Researcher: The target is ribose 5-phosphate isomerase from Perkinsus, and the site mixes greasy side chains with arginines and lysines. How does a small helical binder cover the nonpolar parts while accommodating all that positive charge?

The target sequence is: MQSSEPDKLLFQPAAARLQKGLKLVFCSDHAGIDLKNEMINFVQTDLKAPEDCVIDVGCFSHDSVDYPDYAEKLGRKVMEIDDTTKCLGVAICGSGLGMSISANKVKGIRCGLCHGNYDARYLRMHNNGNVLAMGGRTTGVEIAKEILATFINTDFCGGRHQRRVDKISAIEQRD

The starting 64-residue minibinder is: MNLEEMSPSQLKILIAILQSRVMYIDDIEEENDDLSSEEKAEALAAKESLFQQIDEVKYVLDTR

A model of the two together, with the target as the first chain:
Amino acid sequence: MQSSEPDKLLFQPAAARLQKGLKLVFCSDHAGIDLKNEMINFVQTDLKAPEDCVIDVGCFSHDSVDYPDYAEKLGRKVMEIDDTTKCLGVAICGSGLGMSISANKVKGIRCGLCHGNYDARYLRMHNNGNVLAMGGRTTGVEIAKEILATFINTDFCGGRHQRRVDKISAIEQRD
Amino acid sequence: MNLEEMSPSQLKILIAILQSRVMYIDDIEEENDDLSSEEKAEALAAKESLFQQIDEVKYVLDTR
């Protein structure tokens, strides 16, 4: 028998990060709200995050909304702290594509649409990604929990990857 | 290695060693744009094994 199950290996270290004060900012549109609520519940109940760890900027009903409004709210909140060791964002729409496009228009946001744990690892390791995007219609709840736990628990590598992140920042700052 | 017998500082060092091996494989892949499909699959499998080991060591560290 394998020595441990994948979800136990991912969840406890992620929980430890939240207990140490890592904050998560969540947003969704109406197509992503159910998955967003599932992820908040997962973080609060299974990962036992302190109440002040979770910042939900909406949306809050299934009424049709425009996802760029919420991506902007999330991006501005993440950038108030501007430190991936202290704050990360999670943006969910139907496919995740619209959230990733919109969030990336906020200066300083590095958002990646993740379909699995490998994406979440490299978004953190190489890109110092500060916002995870997922699709509420395209991502099962259990897979989403793994993606999120991986995102929370993975550190940026630094080194040459910082130089490349600086080049991304330079693109968005150029006039 | 018997992770339960390692101190917290030893576990942190082990995590750093495992992470550096992942970074080494990433360096090889970046510097060698002519790797075969088989070589790429071997690199992916090695990194997946290292990620599993890192996750295990982090789990032990965080539950002590």

Modeller: Every structure and binding outcome here is computed, with nothing measured. Each variant is compared with the template, meaning the best design so far. Substitutions always refer to the binder, which meets the target with two helices.

Researcher: Take Leu44Gln + Asp55Met + Glu56Arg + Tyr59Arg. In the second helix, Leu44 rests on target Tyr118 and Asp55 pairs with target Arg121. Asp55, Glu56 and Tyr59 all touch target Leu9, with Tyr59 also reaching Lys8 and Gln12. How does affinity change?

Modeller: Predicted affinity falls, and no reliable bound arrangement emerges. Trading two acids for a methionine and an arginine, with another arginine near target Lys8, plausibly suits this basic surface poorly.

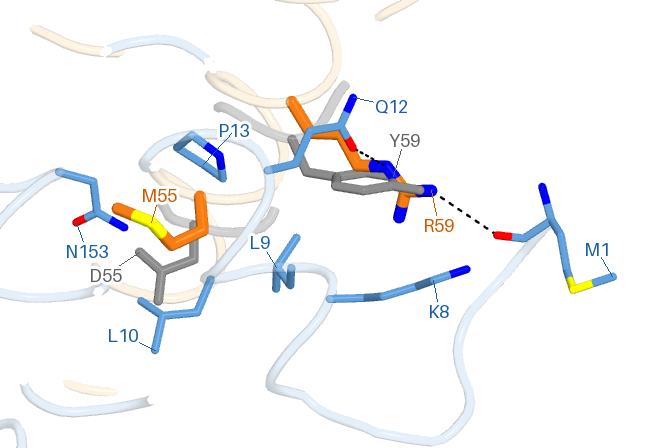
Tyr59Arg and Asp55Met near target Lys8, Leu9 and Gln12, with old side chains gray, new ones orange and target residues blue. Each close-up shows one of several predicted models, with close polar atoms joined by dashes; only those that persist from model to model count as bonds in the text.

Researcher: Is the interaction reinforced by Asp26Glu + Phe51Leu + Asp55Thr? Asp26, in the first helix, hydrogen-bonds to target Tyr122 and His126. Phe51 lies against target Arg121, Tyr122 and Met125, and Asp55 has its salt bridge.

Modeller: No, it is predicted to be undermined, and the placement becomes uncertain. An aromatic ring and a charge pair disappear together, so I cannot single out a cause.

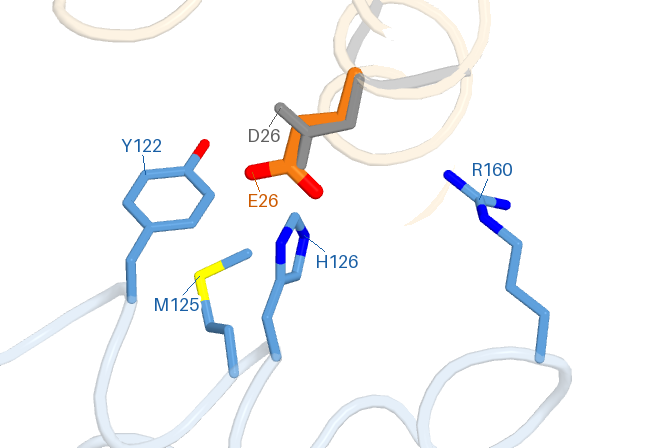
Asp26Glu overlaid on the template's pose, near target Tyr122 and His126.

Researcher: Lys47, in the second helix, hydrogen-bonds to target Tyr118 and Tyr122. How does Lys47Tyr affect recognition?

Modeller: Predicted recognition suffers, with no convincing docked structure. A flexible lysine can reach both tyrosines, which a bulky, rigid ring probably cannot.

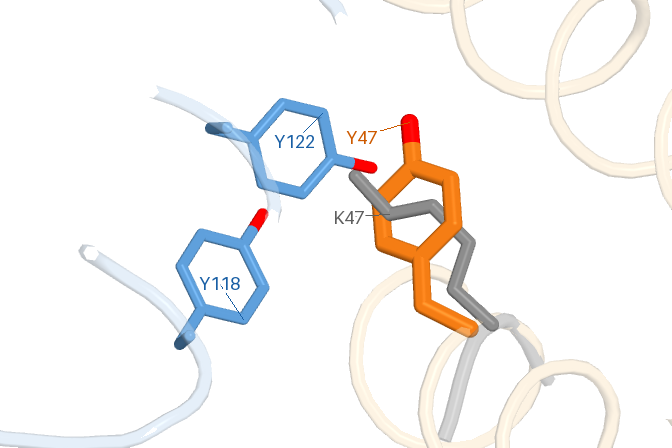
Lys47Tyr overlaid on the template's pose, beside target Tyr118 and Tyr122.

Researcher: How does Leu44Trp + Glu56Asp + Tyr59Phe fare? The original residues touch target Tyr118, Leu9 and the stretch from Lys8 to Gln12, respectively.

Modeller: It fares worse in the predictions, which settle on no trustworthy pose. Tryptophan may crowd its neighbour, or the shorter acid or missing hydroxyl may matter.

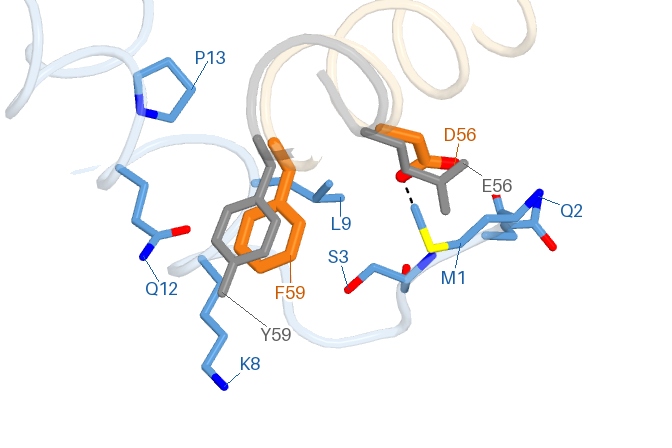
Tyr59Phe and Glu56Asp near target Lys8, Leu9 and Gln12.

Researcher: Does Asp26Glu alone make the binder stickier? That is the aspartate bonded to target Tyr122 and His126.

Modeller: No, it is predicted to be less sticky, again without a dependable pose. The charge is unchanged, so length seems to matter: one more methylene probably pushes the carboxylate past its partners.

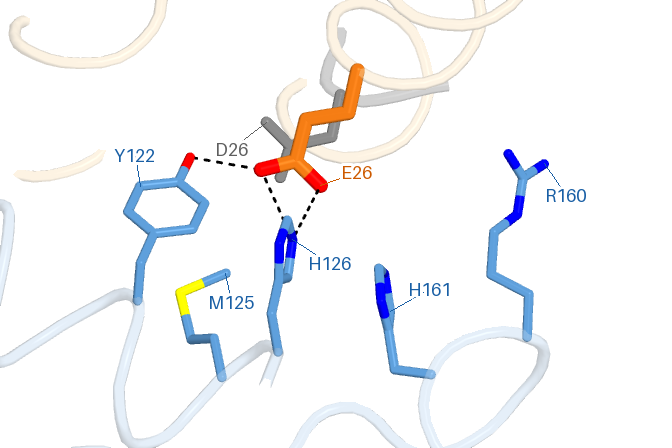
Asp26Glu near target Tyr122, His126 and Arg160.

Researcher: Ile13, in the first helix, has no persistent contact with the target. Would Ile13Asp beat the template?

Modeller: Most likely yes, by the predictions, and it becomes the template. The aspartate makes no lasting contact either, so the interface does not explain the gain. Extra negative charge might suit a basic target at long range.

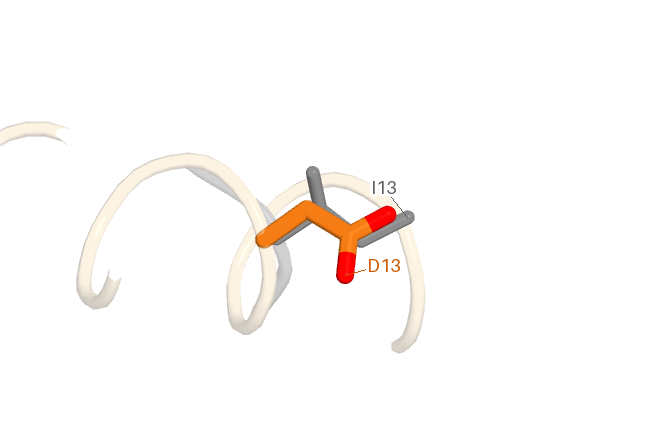
Ile13Asp, with no target residue close enough to draw.

Researcher: What happens to affinity with Met23Glu + Gln52Arg? Met23, in the first helix, sits against target Cys157, and Gln52, in the second, only grazes target Leu9.

Modeller: Predicted affinity rises, and both are carried forward. Glu23 keeps the contact with target Cys157, while Arg52 has no stable partner. Another acid near target Arg160 may help, but the contacts show no clear cause, and neither substitution is tested alone.

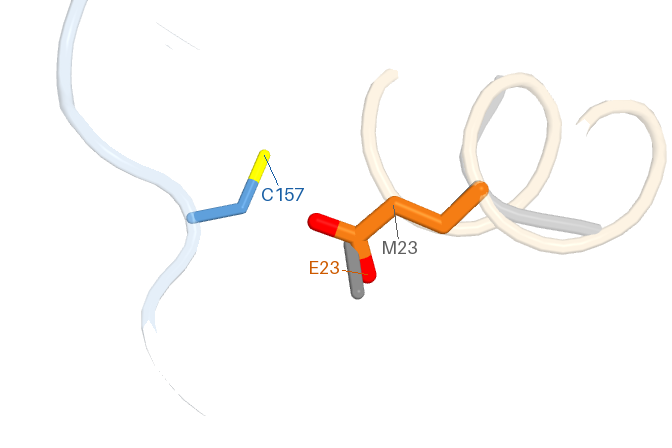
Met23Glu beside target Cys157.

Researcher: Does Asp55Tyr + Lys58Val reinforce the interaction? Asp55 pairs with target Arg121. Lys58 touches target Pro13 and bonds to the backbone of Asn153, but lies near the like charge of Arg17.

Modeller: No, it is likely undermined in the model, so the template stays. The pose shifts: Tyr55 contacts target Leu10 and Asn153 and hydrogen-bonds to Thr154, Val58 meets target Arg17, and binder Gln19 gains target Met125, Asp155 and Cys157. These gains apparently fail to repay the lost links from binder Asp55 to target Arg121, Asp26 to target His126 and Glu30 to target Arg160.

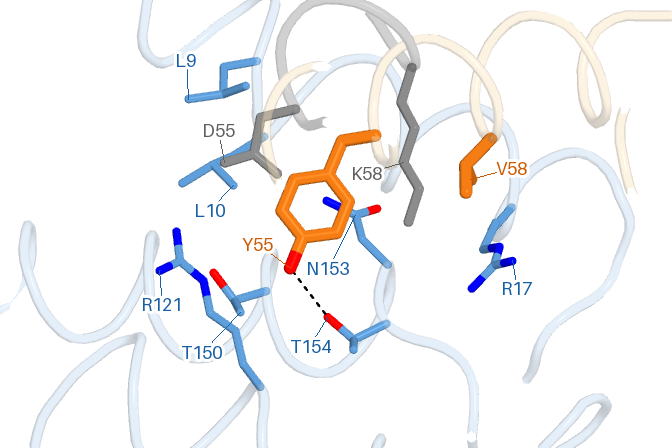
Asp55Tyr and Lys58Val among target Leu10, Arg17, Arg121, Asn153 and Thr154.

Researcher: What does Glu30Lys + Phe51Arg do to recognition? Glu30, in the first helix, forms salt bridges with target Arg160 and Arg164, and Phe51 covers target Arg121, Tyr122 and Met125.

Modeller: Predicted recognition suffers badly, leaving no credible complex. Both substitutions put positive charge opposite target arginines, so repulsion is a likely reason, along with losing the ring.

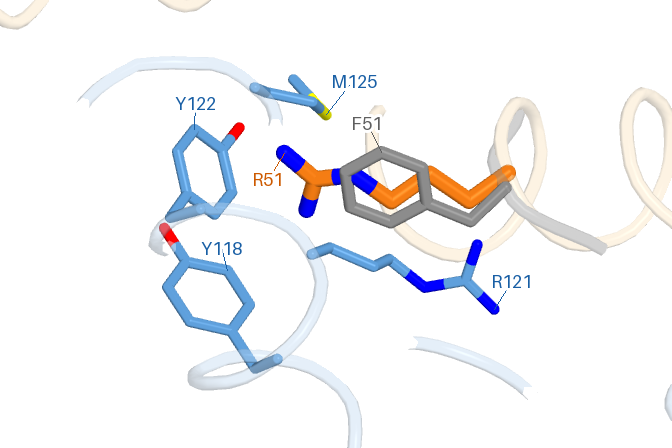
Phe51Arg overlaid on the template's pose, near target Arg121, Tyr122 and Met125.

Researcher: How does Asp55Tyr + Asp62Tyr + Thr63Ser compare? Asp55 pairs with target Arg121, Asp62 rests on target Pro13 and Ala16, and Thr63 brushes target Gln12.

Modeller: It is predicted to fare worse. Tyr55 touches target Leu10 and hydrogen-bonds to Arg121, but Tyr62 and Ser63 find no new partners. Binder Glu23 and Glu48 gain salt bridges, while Lys47 loses target Tyr118 and Tyr59 loses target Lys8. The rings may add too little here to offset those losses and the removal of two acids.

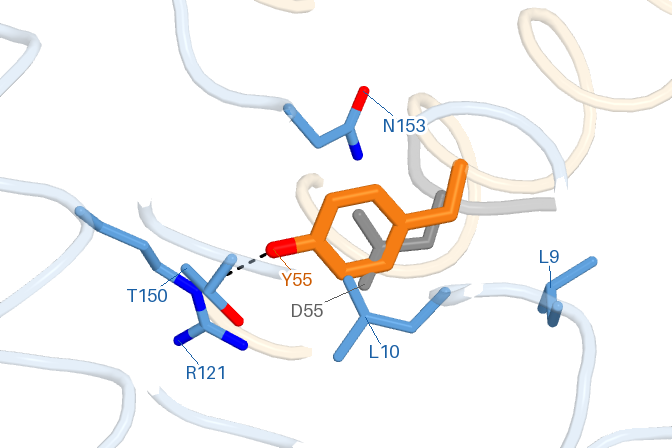
Asp55Tyr near target Leu9, Leu10 and Arg121.

Researcher: Is Glu31Ser + Asp55Tyr + Lys58Val + Asp62Tyr stickier? Glu31 has no lasting contact, Asp55 has its salt bridge, Lys58 sits by target Pro13, Arg17 and Asn153, and Asp62 by target Pro13 and Ala16.

Modeller: Yes, it is predicted to be stickier, and all four enter the template. The pose shifts, with Tyr55 on target Leu10 and Asn153 and bonded to Thr154. Val58 covers target Pro13 and Arg17, while Tyr62 lies along target Ala16, Arg17 and Lys20, hydrogen-bonding to Arg17. Binder Gln19 and Val22 reach target Met125, although Asp26 loses target His126 and Glu30 its bridge to target Arg160. Ser31 stays uninvolved.

Both earlier variants with Tyr55 fall short, so I infer cooperation: valine removes a repulsive charge and may let both rings settle. A contribution from Ser31 cannot be excluded.

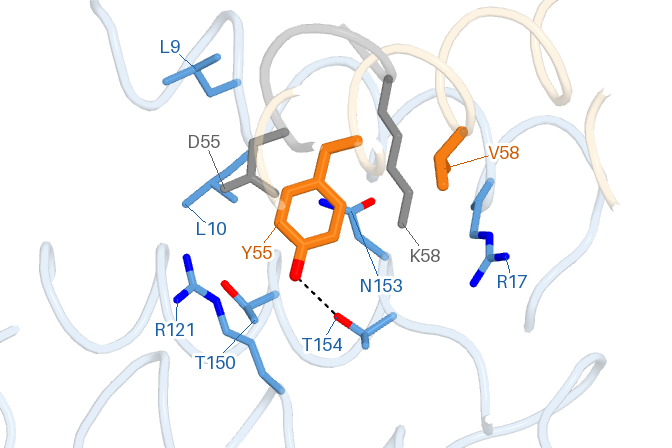
Asp55Tyr and Lys58Val among target Leu10, Arg17, Asn153 and Thr154.

Researcher: Would Glu39Ala + Leu44Ala + Arg64Gln beat that template? Glu39 and Leu44 have no regular partner in this pose, and the terminal Arg64 bonds through its backbone to target Lys20.

Modeller: Most likely yes, as modelled, and all three are kept. The backbone bond persists and neither alanine engages the target, so contacts do not account for it. Removing a positive charge near target Lys20 could help, as could alanine's preference for helices.

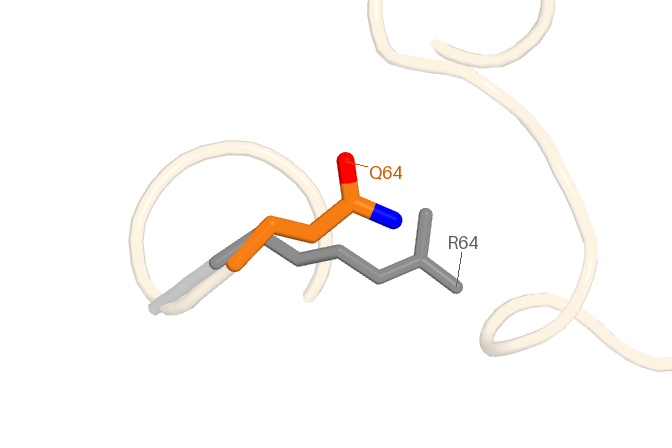
Arg64Gln, with no target residue close enough to draw.

Researcher: How does affinity respond to Ser49Ala + Glu56Gln + Val57Thr? All are in the second helix, and none consistently touches the target.

Modeller: Predicted affinity holds about steady, so the template is unchanged. The replacements also stay clear of the target, which probably explains the tolerance.

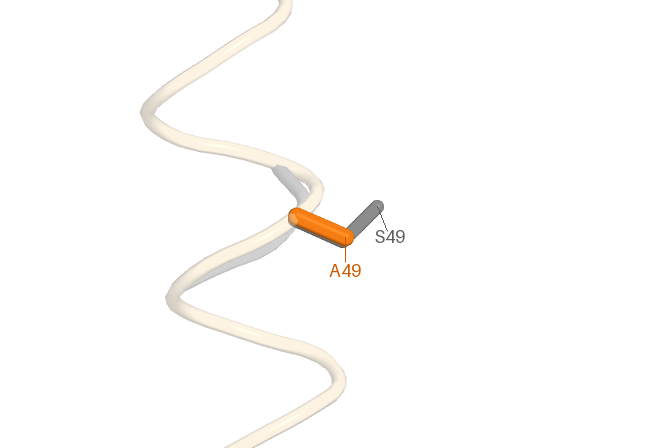
Ser49Ala, with no target residue near enough to show.

Researcher: Is the interaction reinforced by Gln19Met + Val22Phe + Phe51Gln + Tyr59Lys? Gln19, Val22 and Phe51 all meet target Met125. Gln19 also touches target Cys157 and bonds to the Asp155 backbone, Phe51 touches target Arg121, and Tyr59 covers target Gln12 and Pro13.

Modeller: No, it is predicted to be severely undermined, with no reliable pose. Three residues around target Met125 change at once, and methionine cannot replace glutamine's hydrogen bond. Disrupting that cluster is a plausible cause, as is losing Tyr59.

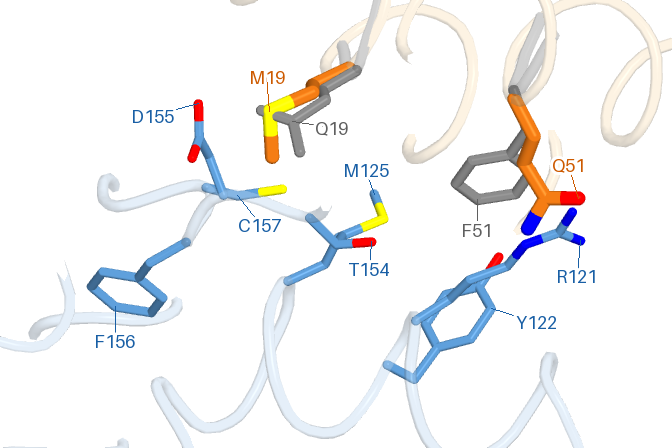
Gln19Met and Phe51Gln overlaid on the template's pose, near target Arg121, Met125, Asp155 and Cys157.

Researcher: And recognition with Gln19His + Tyr55Leu + Tyr59Ser? Gln19 and Tyr59 have those same contacts, and Tyr55 engages target Leu10, Asn153 and Thr154.

Modeller: Predicted recognition suffers greatly, and the binder cannot be placed with confidence. Leucine cannot bond to target Thr154, serine covers little surface, and histidine may miss the target Asp155 backbone. Their shares of the loss are unresolved.

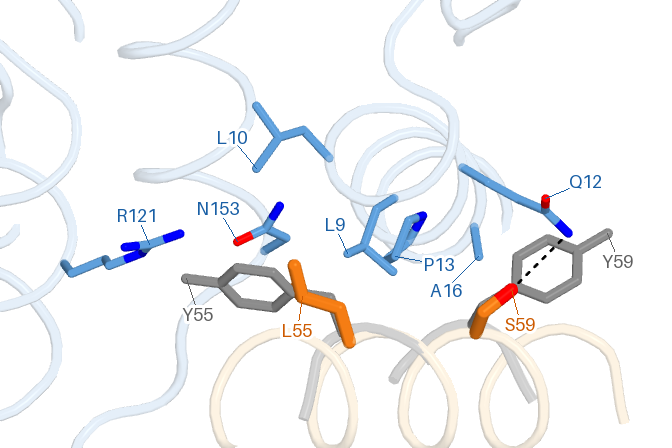
Tyr55Leu and Tyr59Ser near target Leu10, Gln12, Pro13 and Asn153.

Researcher: How does Pro8Asp + Asp34Gly fare? Pro8 is early in the first helix and Asp34 is in the connecting loop, both without sustained target contact.

Modeller: It fares about equally in the predictions and is not adopted. Neither new residue engages the target, and net charge is preserved.

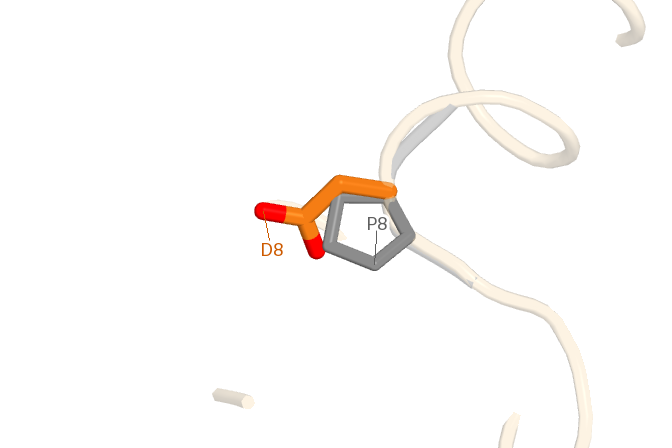
Pro8Asp, with no target residue close enough to draw.

Researcher: Does Pro8Asp alone, at that noncontacting position, make the binder stickier?

Modeller: No, predicted binding is essentially unchanged, and the template stands. Asp8 finds no partner, which cautions against assuming that any added acid helps.

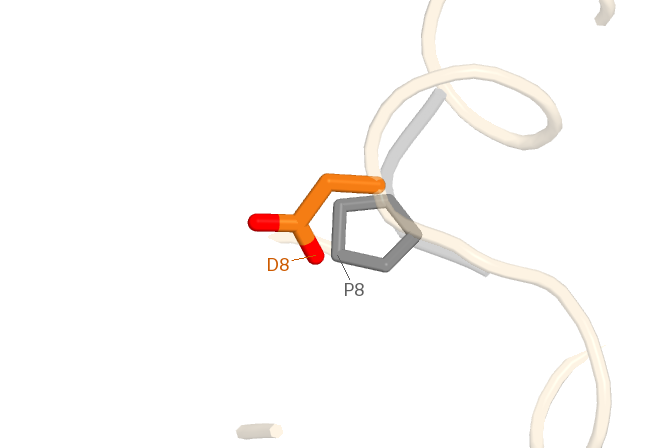
Pro8Asp alone, with no target residue near enough to show.

Researcher: Would Phe51His beat the template? The phenyl ring now rests on target Arg121 and Met125.

Modeller: Probably not; it is predicted to fall short. His51 keeps target Arg121 but loses Met125, suggesting that a smaller, more polar ring cannot span both.

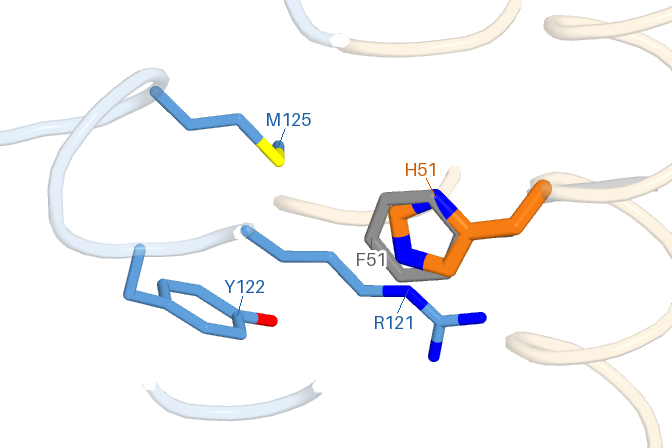
Phe51His near target Arg121, Tyr122 and Met125.

Researcher: Which design comes out best, and what does this target want?

Modeller: The best carries Ile13Asp + Met23Glu + Glu31Ser + Glu39Ala + Leu44Ala + Gln52Arg + Asp55Tyr + Lys58Val + Asp62Tyr + Arg64Gln. It is predicted to bind far better than the starting design, with a confidently modelled interface.

Its sequence is: MNLEEMSPSQLKDLIAILQSRVEYIDDIEESNDDLSSEAKAEAAAAKESLFRQIYEVVYVLYTQ

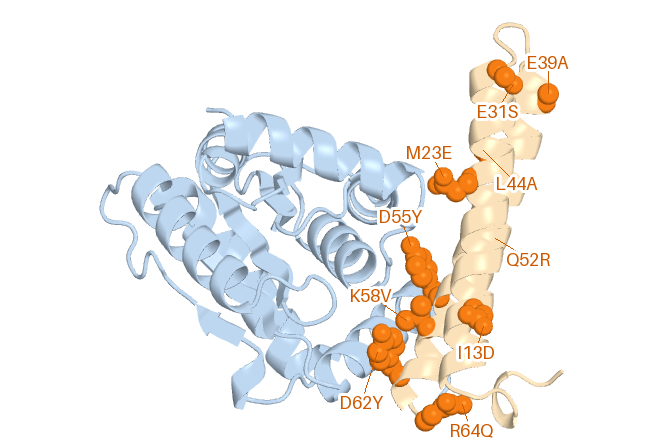
The whole final complex, with the target pale blue, the binder pale orange and side chains that differ from the start as orange spheres.

Modeller: The predictions favor acids facing the target's arginines: binder Glu23 and Asp27 at Arg160, and Glu48 at Arg121. Glu23 also bonds to target His126 and His161. Binder position 26, against target Tyr122, prefers short aspartate to glutamate, at least in the starting pose.

Around target Met125, they favor a nonpolar ring at binder position 51, alongside Val22 and a Gln19 that bonds to the target Asp155 backbone. Along the target helix from Leu9 to Lys20, they favor binder Tyr55, Val58, Tyr59 and Tyr62 as a set, combining broad packing with hydrogen bonds.

They argue against positive charges facing the target's arginines, smaller or more polar replacements for the interface rings, and tyrosine at binder position 47 in the starting pose. They also caution against installing only part of the Tyr55, Val58 and Tyr62 combination.